Q: The target is a HigA2-like helix-turn-helix domain-containing protein from Cyanophyceae.

Target sequence: MLDYTIISGNIFQDLGFANAEEKLAKVKLASVIADILEQQQITHQEAGEVLDLEVEKVNNLINGILKEFTIENLLSYLIKLGQNVEY

Starting antibody Fv, numbered sequentially along each chain: VH: EVQLVQSGAEVKKPGASVKVSCKASGYTFLTLYIHWVRQAPGQGLEWIGGIQPFSGNTYYRRKFQGRVTMTADTSTSTVYMELSSLRSEDTAVYYCARNIPDPEASPGMLDYWGQGTLVTVSS VL: DVQVTQSPSSLSASVGDRVTITCRSSQSGKSLFGIDFLSWYLHKPGKAPQLLIYDASTRASGVPDRFSGSGSGTDFTLTISSLQPEDFATYYCLQKSIPSLTFGQGTKVEIK

Predicted structure:
Amino acid sequence: MLDYTIISGNIFQDLGFANAEEKLAKVKLASVIADILEQQQITHQEAGEVLDLEVEKVNNLINGILKEFTIENLLSYLIKLGQNVEY
Amino acid sequence: EVQLVQSGAEVKKPGASVKVSCKASGYTFLTLYIHWVRQAPGQGLEWIGGIQPFSGNTYYRRKFQGRVTMTADTSTSTVYMELSSLRSEDTAVYYCARNIPDPEASPGMLDYWGQGTLVTVSS
Amino acid sequence: DVQVTQSPSSLSASVGDRVTITCRSSQSGKSLFGIDFLSWYLHKPGKAPQLLIYDASTRASGVPDRFSGSGSGTDFTLTISSLQPEDFATYYCLQKSIPSLTFGQGTKVEIK
Repeated sequence: MLDYTIISGNIFQDLGFANAEEKLAKVKLASVIADILEQQQITHQEAGEVLDLEVEKVNNLINGILKEFTIENLLSYLIKLGQNVEY
Repeated sequence: EVQLVQSGAEVKKPGASVKVSCKASGYTFLTLYIHWVRQAPGQGLEWIGGIQPFSGNTYYRRKFQGRVTMTADTSTSTVYMELSSLRSEDTAVYYCARNIPDPEASPGMLDYWGQGTLVTVSS
Repeated sequence: DVQVTQSPSSLSASVGDRVTITCRSSQSGKSLFGIDFLSWYLHKPGKAPQLLIYDASTRASGVPDRFSGSGSGTDFTLTISSLQPEDFATYYCLQKSIPSLTFGQGTKVEIK
């Protein structure tokens, strides 16, 4: 089960980006995915196999380039990696 | 272009603490781990630990557990390594380095390195 | 704790020589599908280390093809097929085995 606490402060809101709440939620989910890949010693190419994603998309996810991902996408990736998510 | 720029040299007395900074630019500073590696005079490279800047998740080499703390400030794209209870053996050049973002990359493979920070511990 | 030992600790060689450096670890460090998390670095005094090889055998971008890596499991080799003047340096292997990254003690490659 994933325990994820939303922390005060939103860097995207502080910088004046539109959709700051959504952007922060995506980054939080991407960071959890990145930690799982690190902890389970999963390469980006292997993650692509597990998640059914092209490796370039996995690289975008891990590098924080998230505009092509929805929150629903990111949650589904966590489920595929065998983790429960509380949002 | 990716750059990791470290804070300047430090001179400390035994028993003090030092905090070295590493400012990242040229990439999205959130999820790629930043690692710290040192080299003492006449010695090889030694991994200290690593941090994921956004989550704050850390790994420390066991020999440094209890003496090292790594933190990150995502608003300034900076990671910090603080080493406490300094001894003369802690005299070294300290490097920060980034994980490879390459599609075939393994976590912990280090492609970009900071310029190094000399920390001297002397009485 | 993972222990990583390089051999030799130093060597002397001439420009044009073939140089072989070995790296042996006390346990395997593999990815989910069996990729070896072993990398090689070049380090010169006053400069930051430079990545040469990762995943045991993959050359990093911009690294000349005279550098090659091989091996698997716990035994790995870096080969320089024809040593150049800029290749005199200290070489390190690095293995990742969660939760640690472990450098070998280094191999100094000296002229002559």

All structures and binding outcomes here are computed predictions, not measurements.

How does the candidate VH T31->Q / VL L32->N compare with the starting template?

A: It is predicted to bind more weakly. In the template, VH T31 rests on target S31 and hydrogen-bonds to the backbone of target I62, while VL L32 lies against target I42 and bonds through its backbone to Q41 and E46. The candidate cannot be placed reliably, so its contacts are unknown.

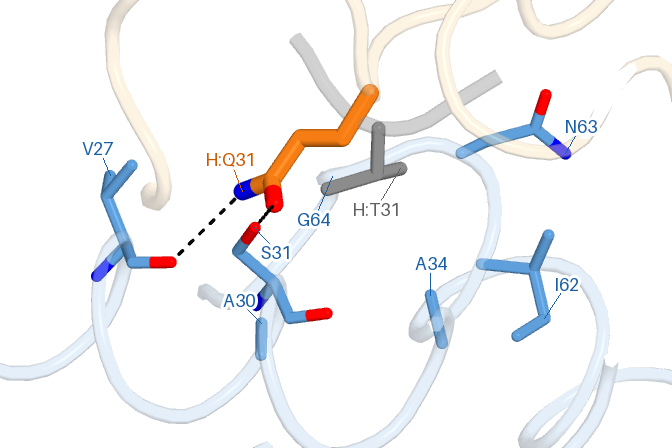
VH T31->Q, with the old side chain gray, the new one orange, and target residues including S31 and I62 blue. Here and below, any dashes link polar atoms that lie close in one sampled model; the text counts only contacts that most of the models share.

Q: What about VH N99->G / VL G29->D?

A: The calculation disfavors it. VH N99 only grazes target E38, as VL G29 does Q41, and no convincing complex emerges after the changes. Such faint contacts explain little, though adding or removing glycine may alter loop shape.

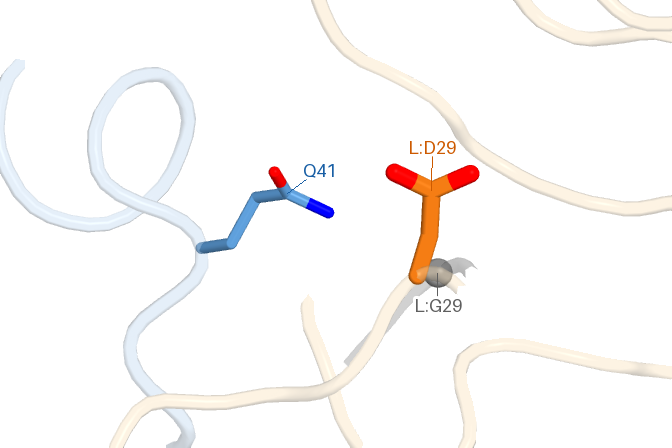
VL G29->D beside target Q41.

Q: How does VH P101->A / VL F37->L fare?

A: It comes out far ahead in the prediction and becomes the template. VL L37 keeps the phenylalanine's contact with target Q41 but leaves T43. VH P101 brushes target H44, N59 and N63, whereas alanine brushes only N59. Elsewhere, VH T31 gains contact with target A34. A smaller side chain may let the loops settle better, but neither change can be credited alone.

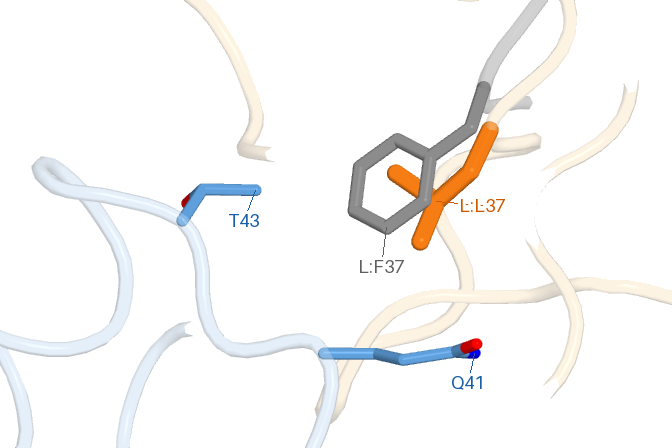
VL F37->L with target Q41 and T43.

Q: What happens with VH P107->H / VL S31->N?

A: The pair is predicted to be very damaging. VH P107 sits against target E38 and I42, and VL S31 hydrogen-bonds to target E46. With the replacements, no dependable binding arrangement appears. Either site may lack room for a larger residue.

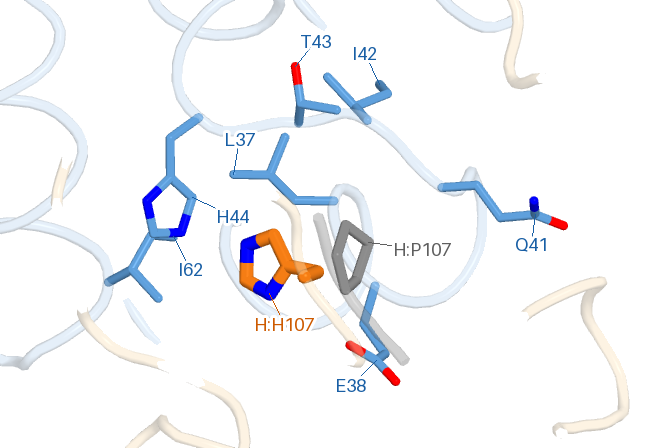
VH P107->H among target residues including E38, Q41 and I42.

Q: And VL K30->T / VL S31->E?

A: Predicted binding is much weaker. The template uses the VL K30 backbone to bond to target Q41 and VL S31 to bond to target E46, but the candidate's placement is uncertain. Glutamate would put a negative charge beside E46, a plausible source of repulsion.

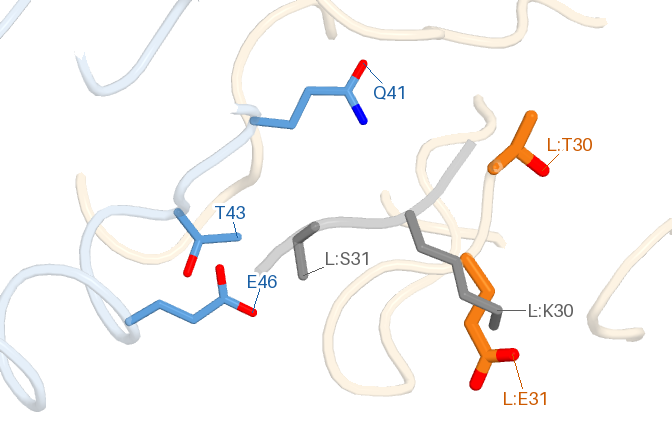
VL K30->T / VL S31->E laid onto the template's pose, near target Q41, T43 and E46.

Q: What does VH I100->S / VH A101->P do?

A: It is predicted to be advantageous, and both changes enter the template. VH I100 has no steady target contact, while serine lightly touches target H44. The restored proline again brushes target H44 and N63 as well as N59. Nearby, the backbones of VH D102 and A105 gain hydrogen bonds to target H44, and VH P103 meets target V55, although VH P107 loses its packing on E38. This suggests a benefit from repositioning CDR-H3, the third VH binding loop.

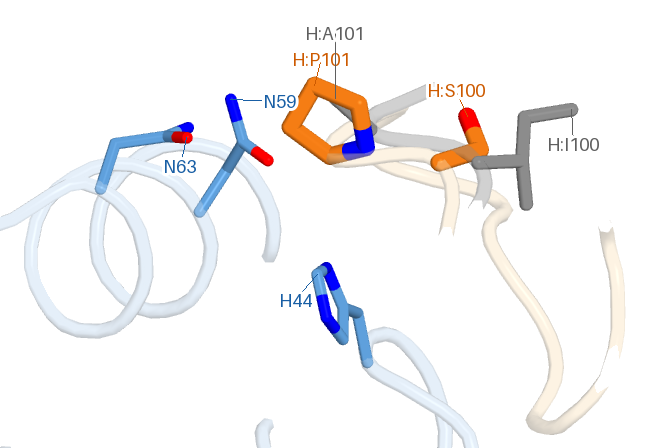
VH I100->S / VH A101->P with target H44, N59 and N63.

Q: How about VH F54->I / VH N57->D?

A: This candidate falls behind in the prediction. The VH F54 ring spans target L24, V27, K28 and S31 along a helix, while isoleucine reaches only V27 and S31. VH N57 rests against target D35, so aspartate there brings like charges together. VH Q52 and S55 lose their bonds to D35 and VH L30 leaves V27, despite a new bond from VH Y33 to target Q39. Both reduced coverage and repulsion could contribute.

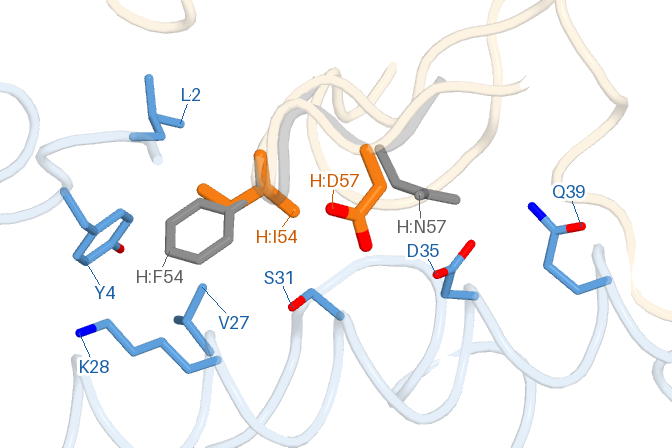
VH F54->I / VH N57->D near target V27, K28, S31 and D35.

Q: What is the result for VH Y33->R / VH P103->Q?

A: It is strongly disfavored by the calculation. VH R33 replaces tyrosine's hydrogen bond to target D35 with a salt bridge and still touches E38. VH Q103 keeps proline's contact with target V55 and trades packing on N59 for a backbone hydrogen bond. However, VH T31, Y59 and A105 lose their packing on target A34, E38 and H44, respectively. An attractive charge pair apparently cannot offset a poorer overall fit.

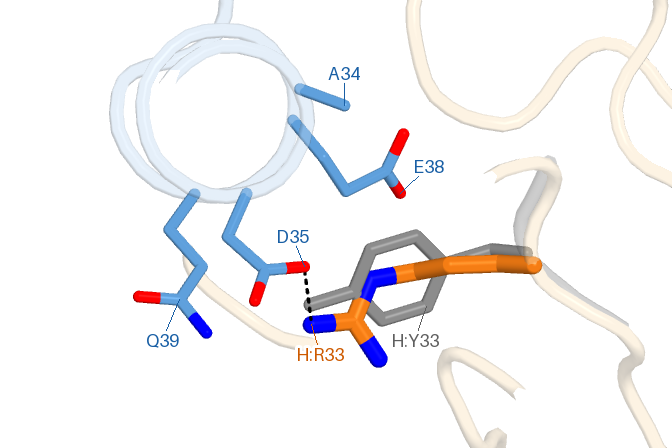
VH Y33->R facing target D35 and E38.

Q: And VH Y33->A / VH Q52->N?

A: It is predicted to bind far more weakly. Alanine gives up the tyrosine's contacts with target D35 and E38, while VH N52, like glutamine, bonds to target S31 and D35. VH Y59 also shifts from target E38 to Q39. Removing the ring may leave this acidic patch poorly covered, though that change is not isolated.

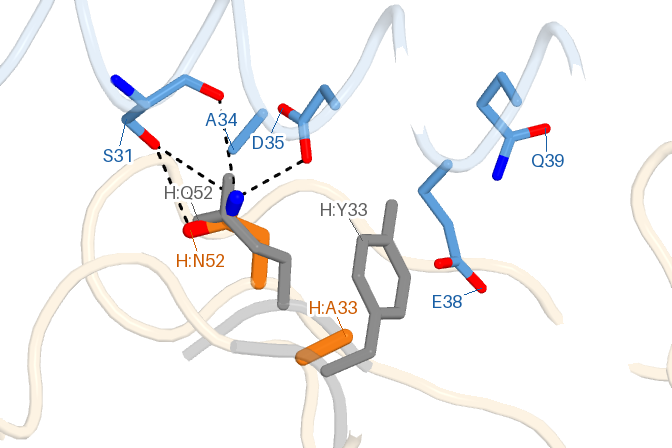
VH Y33->A / VH Q52->N with target S31, D35 and E38.

Q: Where does VH T31->L / VL I98->Y land?

A: Ahead in the prediction, so it becomes the template. VH L31 gives up threonine's bond to target I62 and its packing on A34, lying instead across A30, S31 and G64. VL Y98 retains isoleucine's packing and backbone bond with target Q41 and also covers Q39. VL F33 gains target V50, while VH L30 and A105 lose packing on target V27 and H44. The larger side chains may fill the interface better.

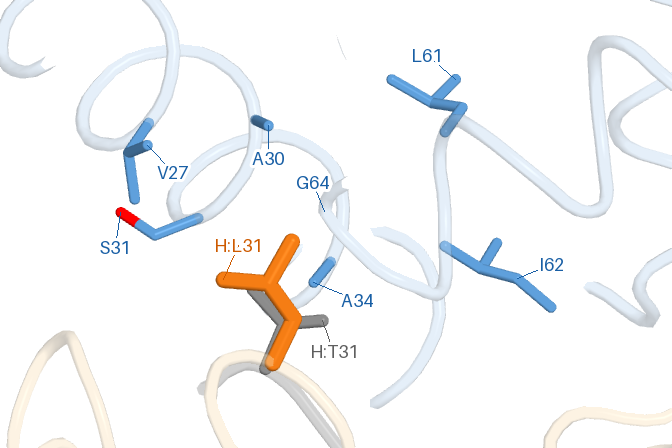
VH T31->L near target A30, S31, I62 and G64.

Q: What comes of VH A105->H / VL K96->T?

A: The changes are predicted to be damaging. VH H105 keeps alanine's backbone bond to target H44 and adds packing there. VL K96, however, presses against target E38 and bonds with both E38 and Q41, whereas threonine merely skims Q41. VH L31 also leaves target G64. Losing lysine's reach may outweigh what histidine adds.

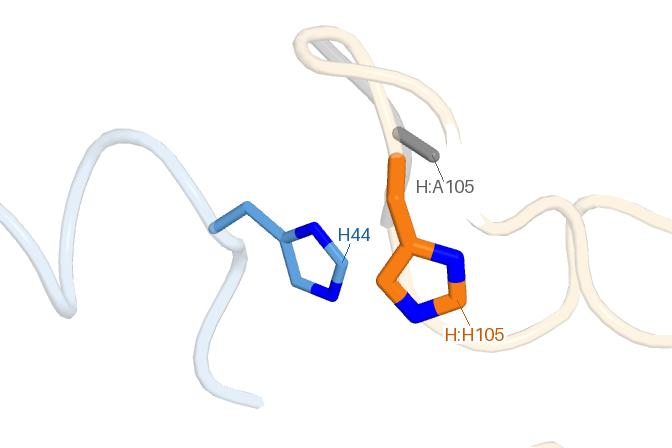
VH A105->H beside target H44.

Q: How does VL G29->K / VL Y98->V compare?

A: It comes out far behind in the prediction. VL K29 loses glycine's faint touch on target Q41, while valine preserves the tyrosine's contacts with target Q39 and Q41. VH S55 loses target D35 and VL F33 loses V50, but VL I35 gains target T43 and VL K96 swaps packing on E38 for a salt bridge. These mixed shifts do not readily explain so large a drop.

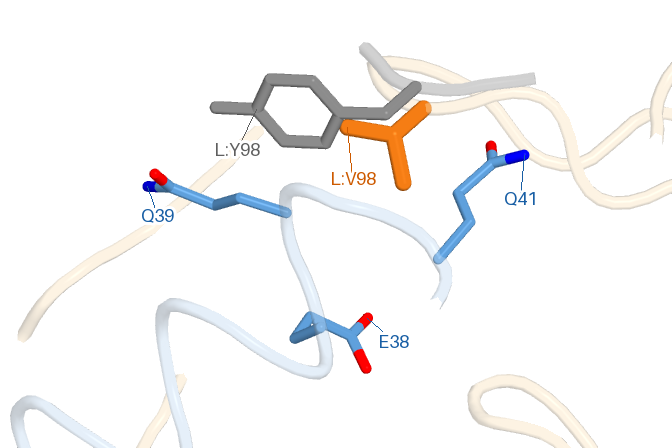
VL Y98->V with target E38, Q39 and Q41.

Q: What about VH N99->Q / VL Y98->D?

A: Weaker binding is predicted. In this template VH N99 hydrogen-bonds to target E38, which the longer glutamine hardly contacts. VL D98 holds target Q41 but no longer covers Q39. Although VH H35 picks up a bond to E38, VH Q52 and S55 lose theirs to target D35, suggesting a disturbed polar network.

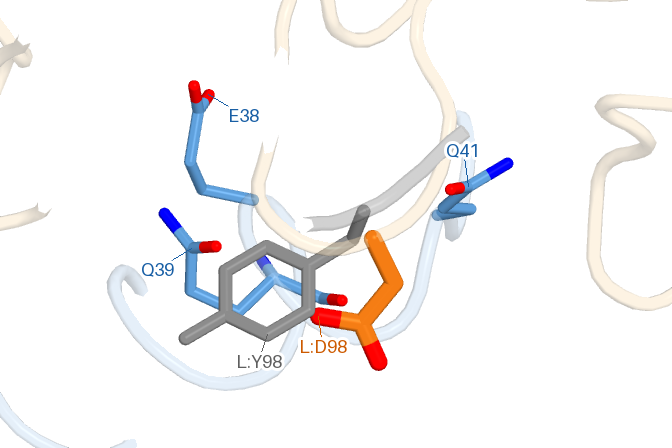
VL Y98->D alongside target E38, Q39 and Q41.

Q: And VH S106->N / VL Y98->S?

A: The candidate is disfavored by the calculation. Either residue at VH 106 lies against target T43. VL S98 keeps the tyrosine's contacts and adds hydrogen bonds to target Q41 and the backbone of E38 and Q39. Meanwhile, VH Q52, S55 and N57 lose their hold on target D35, though VH Y59 gains a bond there. The extra local bonds may not repay those losses.

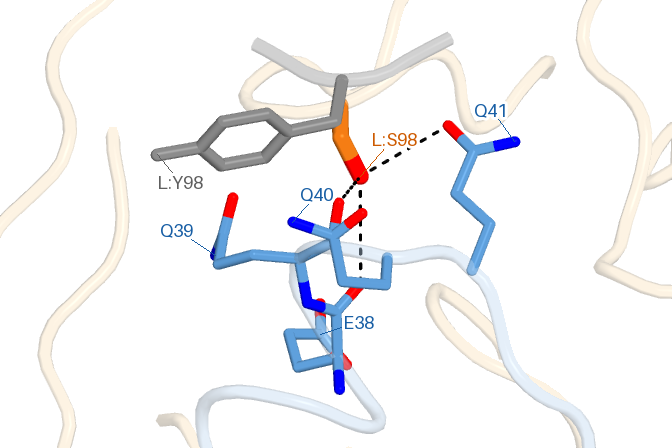
VL Y98->S near target E38, Q39, Q40 and Q41.

Q: What if the pair is VH L31->I / VL Y98->S?

A: That is also predicted to be damaging. Leucine's packing on target A30, S31 and G64 fades to glancing contacts with isoleucine, perhaps because it branches closer to the backbone. VL S98 forms the same extra bonds as in the previous candidate, and the same contacts with target D35 vanish. The repetition casts suspicion on serine, although it never appears alone.

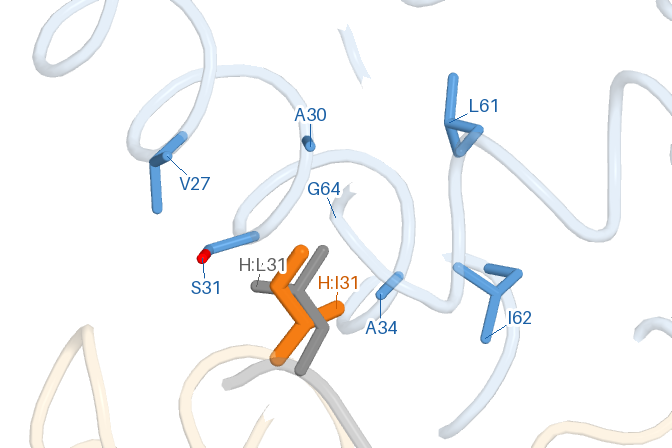
VH L31->I among target residues including A30, S31 and G64.

Q: How does VH Y59->N / VL L37->F turn out?

A: It is expected to bind much more weakly. VH Y59 both bonds to and leans on target E38, while asparagine makes no lasting contact. VL F37 keeps target Q41 and regains T43. Despite some gains elsewhere, VH S55 and N57 lose target D35, and VH D102 loses its bond to target H44. The missing tyrosine, the returning phenylalanine or both could be responsible.

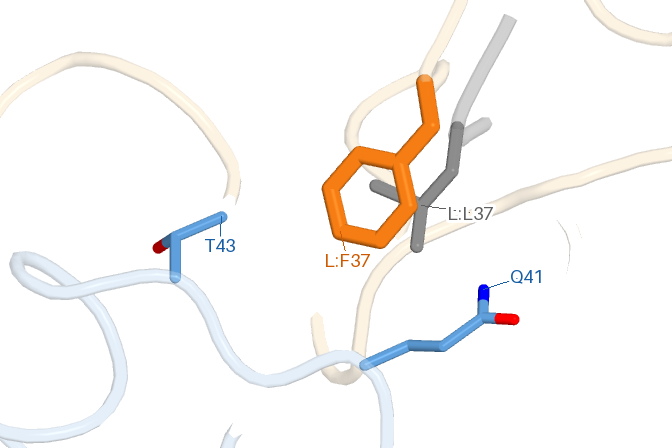
VL L37->F beside target Q41 and T43.

Q: What happens with VH P101->A / VL S31->Y?

A: The calculation strongly disfavors it. In the template, VH P101 skims target H44, N59, I62 and N63, and VL S31 bonds to target E46. The candidate has no trustworthy placement. Since VH A101 appears in an earlier template, the bulky tyrosine is the likelier cause, though the neighboring VH 100 has changed since then.

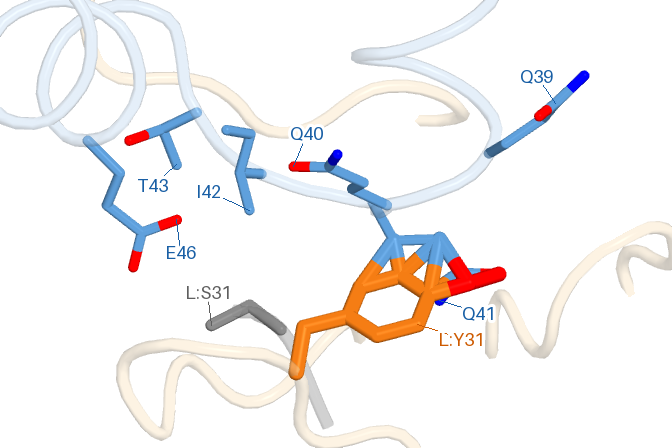
VL S31->Y near target Q41, T43 and E46.

Q: Which design is best overall?

A: The template carrying VH T31->L / VH I100->S / VL F37->L / VL I98->Y. It has a confidently modelled interface and is predicted to bind far more tightly than the start.

Its sequence: VH: EVQLVQSGAEVKKPGASVKVSCKASGYTFLLLYIHWVRQAPGQGLEWIGGIQPFSGNTYYRRKFQGRVTMTADTSTSTVYMELSSLRSEDTAVYYCARNSPDPEASPGMLDYWGQGTLVTVSS VL: DVQVTQSPSSLSASVGDRVTITCRSSQSGKSLFGIDLLSWYLHKPGKAPQLLIYDASTRASGVPDRFSGSGSGTDFTLTISSLQPEDFATYYCLQKSYPSLTFGQGTKVEIK

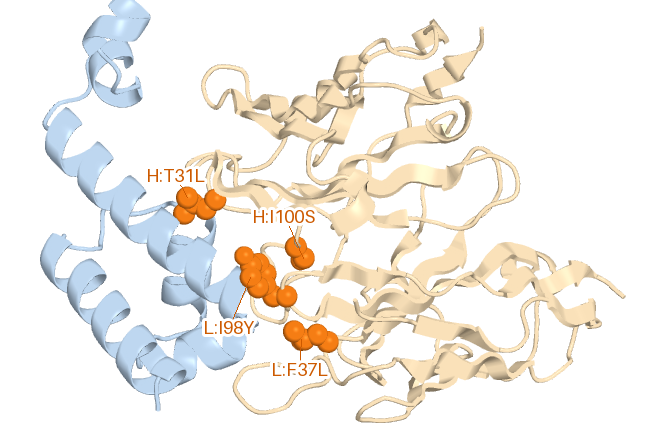
The whole final complex, with the target pale blue, the binder pale orange, and side chains that differ from the start as orange spheres.

Q: What does this target want from a binder?

A: The changes come in pairs, so preferences at single positions are inferences. Along the target helix from L24 to S31, the predictions favor broad hydrophobic cover from an aromatic VH F54 and leucine at VH 31. Around acidic target D35 and E38, they favor neutral hydrogen-bonding side chains: tyrosines at VH 33 and 59, plus VH Q52, S55, N57 and N99, with the long VL K96 alongside.

The target's Q41 to E46 stretch is held largely by binder backbone, from VL K30, L32 and F33 and from VH D102 and A105, so loop shape probably matters. Here the predictions favor serine at VH 100, prolines at VH 103 and 107, a small VL S31 facing target E46, leucine at VL 37, and tyrosine at VL 98 over target Q39 and Q41.

They argue against acidic residues beside target D35 or E46, larger side chains at VL 31, and removing the rings at VH 33, 54 and 59 or VL 98. They also caution against a new salt bridge or hydrogen bond that comes at the expense of the surrounding fit.